# Nanobody substitutions at an interface with CutA

Target, the divalent-cation tolerance protein CutA from Pseudomonadota: MSEVLLVVTNLPDRASAERVAEALVIQRVAACVNVLAECVSIYRWEGKLEHANEVPLLIKTTRAAYPKLEVALRKLHPYELPEIIALPVDTGLPEYLNWVVQETQTGNQA

Starting nanobody (VHH): EVQLVESGGGVVQPGRSLRLSCAASGFTIILYLMHWVRQAPGKGLEWIGNIKYAGFTKYNPSLKSLVTISRDDSTNTLYLQMNSLRAEDTAIYYCARTKAPPHRPSGGFDSWGKGTLVTVSS

Here is the predicted structure of the unmutated complex.
């Protein structure tokens, strides 16, 4: 089990998704963010079935950076209750995983 | 049943501070977007600010130096601290709730209280 997390969140449109993705990388709380094609989210709300068009983000980060990532997302995200789900990365290309760790070290030593 | 009950209003002199309370029942306030709004005599509603379920606050820019919103999760109570009160701050103060859907921006208020009157008298 690596220290890398894949975090999923959804934004309402491409412009907001790209803006959030850039901010997360600039703040070094994510090494890389994929801005995906639009999807349809289907969910129940107040007893009714709703459909929403959203733009998913795949965020590569680490367990160590996740608390700061979550804070940054809550400040940047236009929803009051955003979807933020973290999945552990079990394995991957070692050089890539190490790069993710390096890029998210906002470490107090720097 | 969802209920919001404001308290702490009254007559206060200019320059003083006042803390208002909003007791919530029928729901857990930390799971909702909670707001303070006010209505001065003869005026429309003025949004003061809100607090999100993670404790993040947002304020009306014209009021942000004068007010602080907080909450006590153990008593399910929302607070508004107001400082340096002026005659212009005379109003009925309301707390309000917005449900926060997970896949779209939040809508308008779905519940609010009867309000508490604050009179700033010189």

Numbering is sequential along each chain, not by an antibody scheme. The site on CutA combines aromatic residues (Tyr43, Trp45, Tyr79), several glutamates (Glu46, Glu50, Glu54, Glu80) and a helix bearing Arg74. The starting binder lays CDR3 across the aromatics, while CDR1 and CDR2 meet Glu80 and CDR2 also reaches the helix. Every structure and outcome here reflects a prediction model's view of the interface, and none is a laboratory measurement.

## Leu33→Asn/Tyr53→Phe/Pro101→Ala

Checked in silico, this candidate looks like a downgrade from the starting baseline. No reliable pose emerges. In the baseline, binder Leu33 rests against target Glu80 and binder Pro101 against target Trp45, while binder Tyr53 only grazes the site. Lost packing may be the cost, but the substitutions cannot be separated.

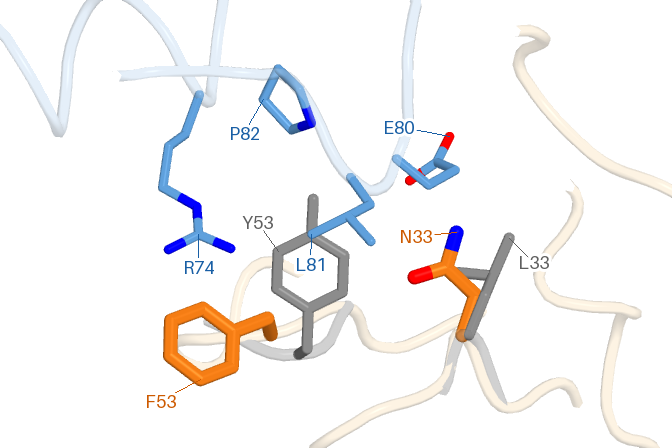
Tyr53→Phe and Leu33→Asn laid onto the earlier pose near target Arg74, Glu80 and Leu81, with old side chains gray, new ones orange and target residues blue. Each close-up shows one of several predicted models, with close polar atoms joined by dashes; the description keeps to bonds found in a majority of the models.

## Leu33→Asn/Tyr53→Glu/His103→Leu

Under these substitutions, the interface is predicted to weaken. The candidate cannot be placed with confidence. Binder His103 normally sits among target Ser41, Tyr43, Glu54 and Glu83 and hydrogen-bonds to Glu54. A leucine side chain cannot make that bond, though the other two changes may also contribute.

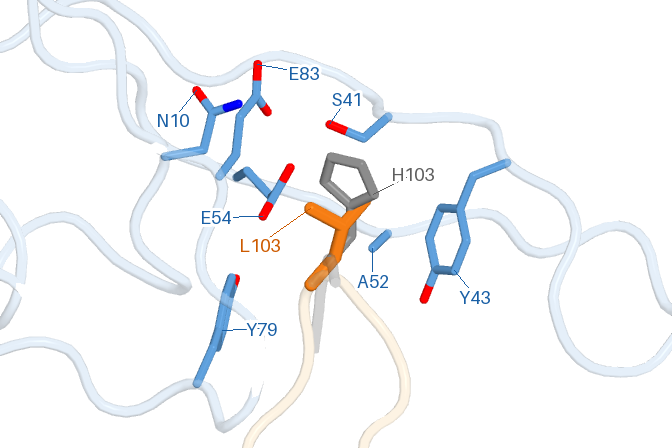
His103→Leu among target Ser41, Tyr43, Glu54, Tyr79 and Glu83.

## Phe56→Met/Arg104→Trp

The binder with this pair is a far weaker predicted hit than the baseline. It gives up the ring that lies against target Arg74 and the arginine that forms a salt bridge with target Glu50. Either loss could matter, and there is no dependable pose to distinguish them.

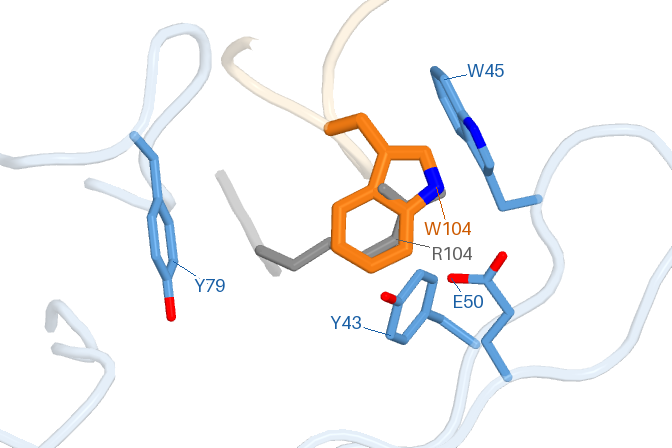
Arg104→Trp laid onto the earlier pose, with target Tyr43, Trp45, Glu50 and Tyr79.

## Met34→Ile/Ala54→Asp

With these two substitutions, predicted binding goes up. In CDR2, Ala54 hardly reaches target Arg74, whereas aspartate forms a salt bridge with it. Binder residue 34 has no steady target contact in either form, and binder Leu31 gains packing against target Trp45. The new charge pair is a plausible explanation, although it is not isolated here. Both substitutions enter the baseline.

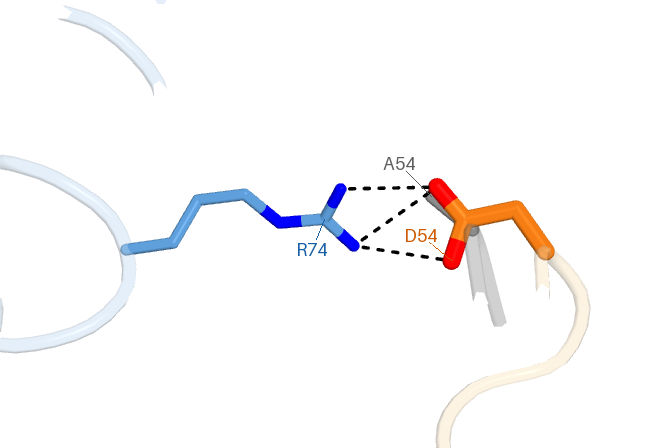
Ala54→Asp beside target Arg74, with the old binder laid onto the new pose.

## Ile34→Met/Lys52→Arg/Ala100→Asn

In silico, this combination looks like a downgrade. Binder Lys52 hydrogen-bonds to the backbone of target Glu80, but arginine merely brushes target Lys75. Binder Asn100 adds contact with target Leu81, and binder residue 34 still makes no steady contact.

Elsewhere, binder Tyr53 gains packing on target Arg74 while binder Asp54 and Phe56 lose their hold on it, and binder Asp110 comes near the like-charged target Glu46. The rearrangement seems to cost more than the new packing returns.

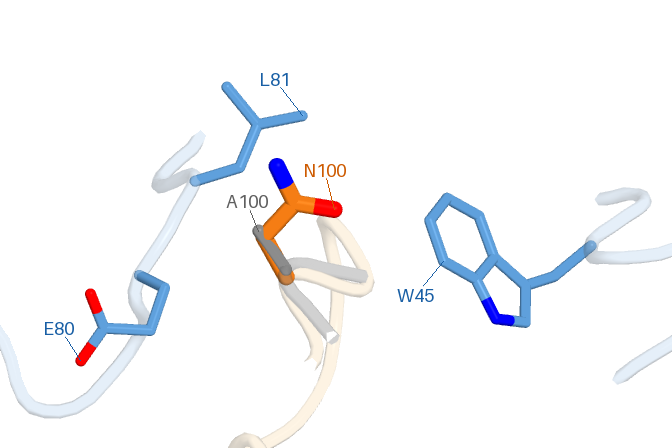
Ala100→Asn near target Trp45, Glu80 and Leu81.

## His103→Met

Under His103→Met, the modelled interface becomes much weaker. No trustworthy pose remains. The baseline histidine fits against target Ser41, Tyr43 and Glu54, hydrogen-bonds to Glu54, and bonds through its backbone to target Tyr79. Together with the earlier leucine candidate, this suggests that the pocket needs a polar ring and that hydrophobic bulk is no substitute.

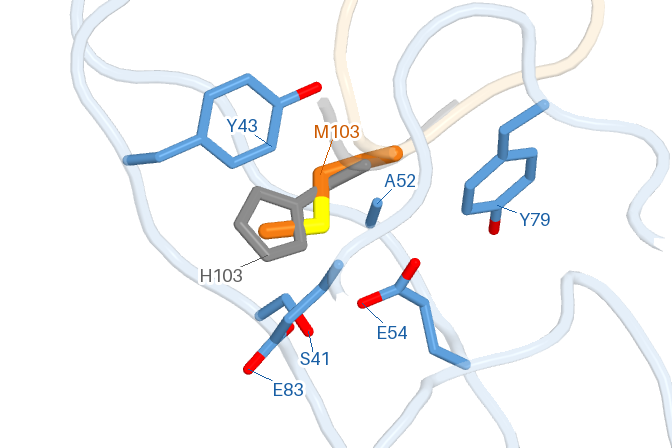
His103→Met with target Ser41, Tyr43, Glu54 and Tyr79.

## Pro101→Arg

The binder with Pro101→Arg is a stronger predicted hit than the baseline. This CDR3 position keeps its packing on target Trp45 and adds a salt bridge to Glu50, a hydrogen bond to Tyr43 and a backbone-to-backbone bond with Leu81. Arginine offers a long, positive side chain and a backbone NH that proline lacks, and both probably help.

Binder Arg104 and Ser106 also gain hydrogen bonds, while binder Leu31 leaves target Trp45. The substitution is carried forward.

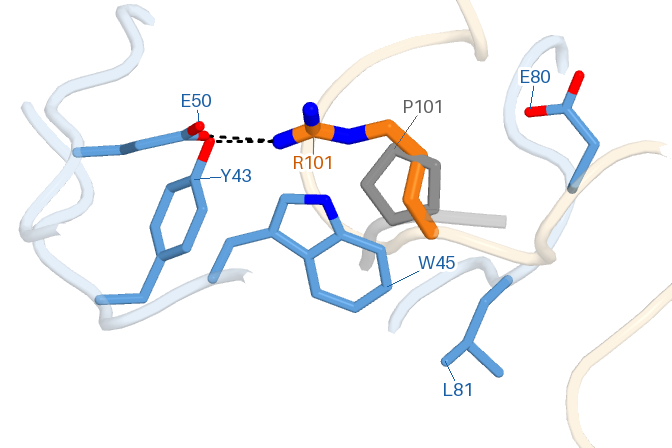
Pro101→Arg among target Tyr43, Trp45, Glu50 and Leu81.

## Arg101→Ile

With isoleucine here, computed binding goes down. Packing on target Trp45 survives, but the links to target Tyr43, Glu50 and Leu81 disappear, as does the bond from binder Arg104 to target His51. Covering the tryptophan appears to be only part of this position's job.

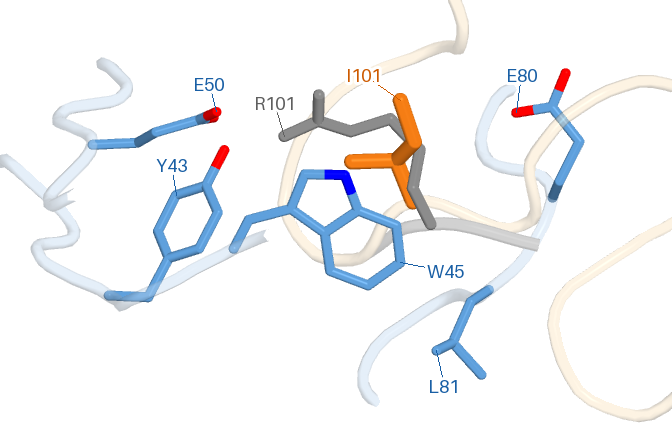
Arg101→Ile near target Tyr43, Trp45, Glu50 and Leu81.

## Ile34→Met/Lys52→Arg/Arg101→Phe

Checked computationally, this candidate looks like a large downgrade. Its placement is too uncertain to read contacts from. Phenylalanine cannot reproduce arginine's side-chain bonds to target Glu50 and Tyr43. The other two substitutions also appear in an earlier weaker candidate, so the blame may be shared.

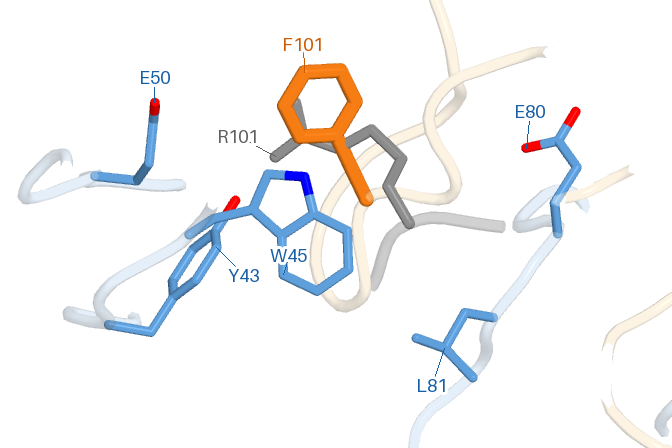
Arg101→Phe with target Tyr43, Trp45 and Glu50.

## Pro102→Leu

Under Pro102→Leu, the interface is expected to weaken. Leucine still lies against target Trp45 and Leu81 and adds a backbone hydrogen bond to Tyr43. However, binder Arg101 loses its bonds to target Tyr43 and Leu81, and binder Ala100 leaves target Glu80. Proline's rigidity may hold its neighbours in place.

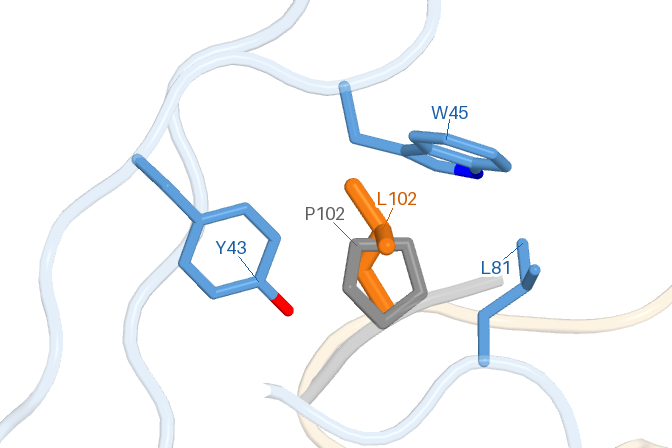
Pro102→Leu beside target Tyr43, Trp45 and Leu81.

## Arg101→Lys/Pro105→Tyr/Ser106→Arg

This binder is modelled as a much weaker hit than the baseline. Lysine keeps arginine's contacts except the hydrogen bond to target Tyr43. Binder residue 105 shifts from target Tyr79 to Pro78, and binder residue 106 trades a backbone hydrogen bond to target Glu80 for packing. New hydrogen bonds form elsewhere, so the contacts do not readily explain so large a drop.

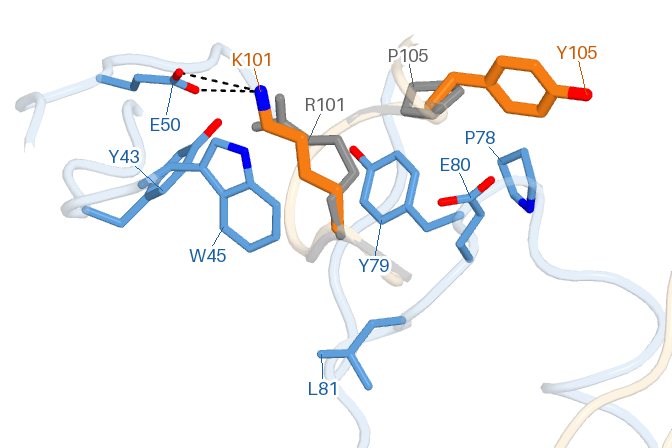
Arg101→Lys and Pro105→Tyr with target Tyr43, Trp45, Glu50, Pro78 and Tyr79.

## Ile29→Ser/Lys52→Trp/Pro105→Val

With these three substitutions, predicted binding rises. Binder Trp52 keeps the hydrogen bond to the backbone of target Glu80, adds packing on that residue, and removes a positive charge from beside target Arg74. Binder Val105 touches target Pro78 as well as Tyr79, while binder residue 29 has no steady contact before or after. Less repulsion and fuller packing may both help, but no single change can be credited. All three join the baseline.

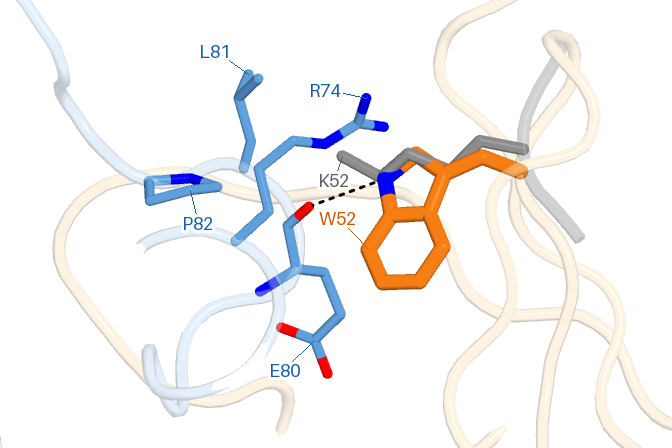
Lys52→Trp near target Arg74, Glu80, Leu81 and Pro82.

## Ala100→Leu/Arg101→Phe/Arg104→Asn

In silico, this set looks like a severe downgrade. The prediction settles on no convincing pose. Two arginines vanish from a loop facing an acidic surface, and a bulkier residue replaces the alanine against target Glu80. Lost charge pairing and crowding are both possible causes.

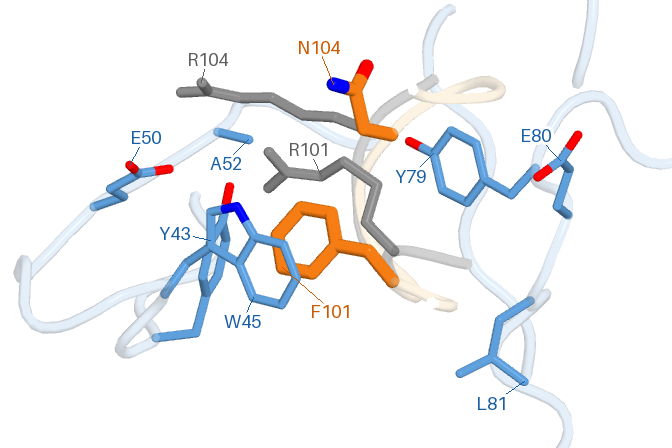
Arg101→Phe and Arg104→Asn with target Tyr43, Trp45, Glu50 and Tyr79.

## Asp54→Ser

Under Asp54→Ser, the computed interface becomes weaker. The salt bridge to target Arg74 gives way to a glancing contact, and new packing of binder Trp52 on target Leu81 does not compensate. Since alanine also hardly engages Arg74, the negative charge is probably what matters.

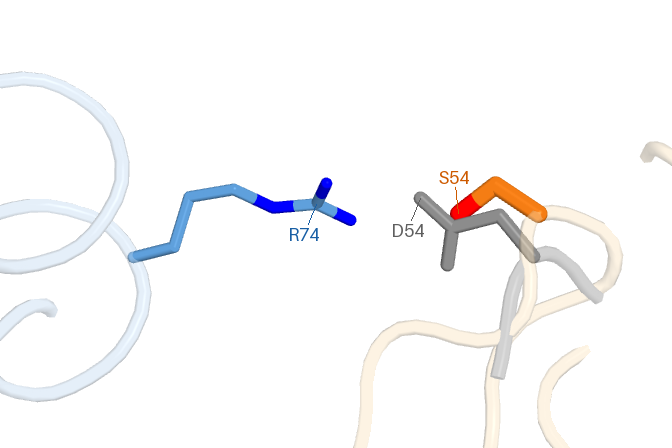
Asp54→Ser beside target Arg74.

## Thr98→Ser

The binder with Thr98→Ser is predicted to be a stronger hit than the baseline. Near the start of CDR3, threonine only skims target Glu80, whereas serine hydrogen-bonds to it. Dropping the methyl group may let the hydroxyl turn toward the target. Binder Ser106 exchanges its backbone bond to target Glu80 for packing, and binder Val105 loses target Pro78. Ser98 is kept.

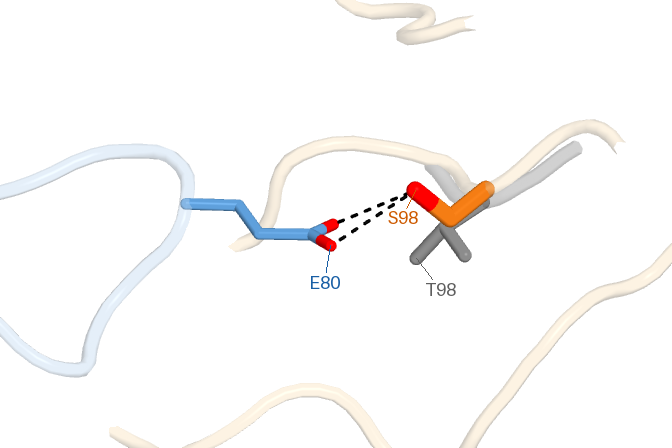
Thr98→Ser beside target Glu80.

## Arg104→Tyr

With tyrosine here, modelled binding falls. The hydrogen bond to the backbone of target His51 is lost, and the ring makes only faint contact with target Tyr43, Tyr79 and Glu80. Binder Arg101 and His103 also lose their backbone bonds to the target, suggesting that Arg104 helps seat the whole loop.

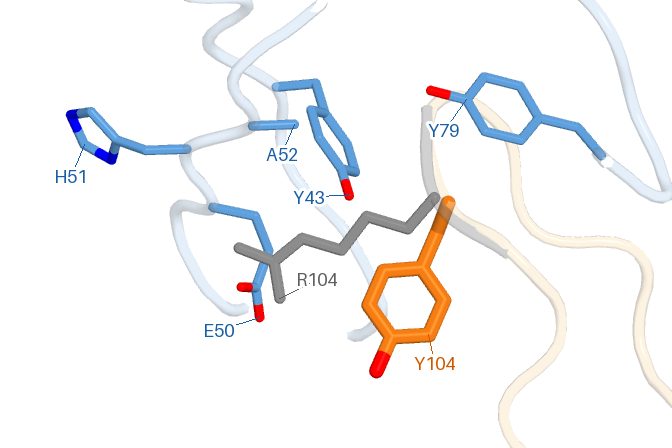
Arg104→Tyr near target Tyr43, Glu50, His51 and Tyr79.

## The resulting design

The best design carries Ile29→Ser/Met34→Ile/Lys52→Trp/Ala54→Asp/Thr98→Ser/Pro101→Arg/Pro105→Val. It is predicted to bind far better than the start, with a confidently modelled interface.

Final sequence: EVQLVESGGGVVQPGRSLRLSCAASGFTSILYLIHWVRQAPGKGLEWIGNIWYDGFTKYNPSLKSLVTISRDDSTNTLYLQMNSLRAEDTAIYYCARSKARPHRVSGGFDSWGKGTLVTVSS

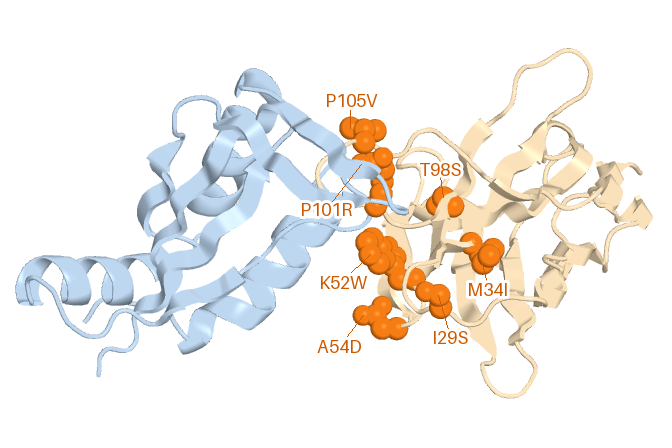
The whole final complex, with the target pale blue, the binder pale orange and side chains that differ from the start as orange spheres.

## What CutA wants from a binder

The predictions favor a CDR3 that packs against the target's aromatics while bonding to its glutamates. Binder positions 101 to 104 form the core: arginine at 101 for target Trp45, Tyr43 and Glu50, rigid proline at 102, histidine at 103 for target Glu54, and arginine at 104 for the backbone of target His51. A single hydrophobic or aromatic replacement at each of these positions lowers predicted binding.

Around that core, the predictions favor an acidic binder residue 54 opposite target Arg74 and a small hydroxyl side chain at binder position 98 for target Glu80. Tryptophan at binder position 52 and valine at 105 also fit, though their support comes from a combined substitution. The changes to avoid are those that neutralize the salt bridges, exchange the core's hydrogen bonds for hydrophobic bulk, or add one local contact while unseating its neighbours.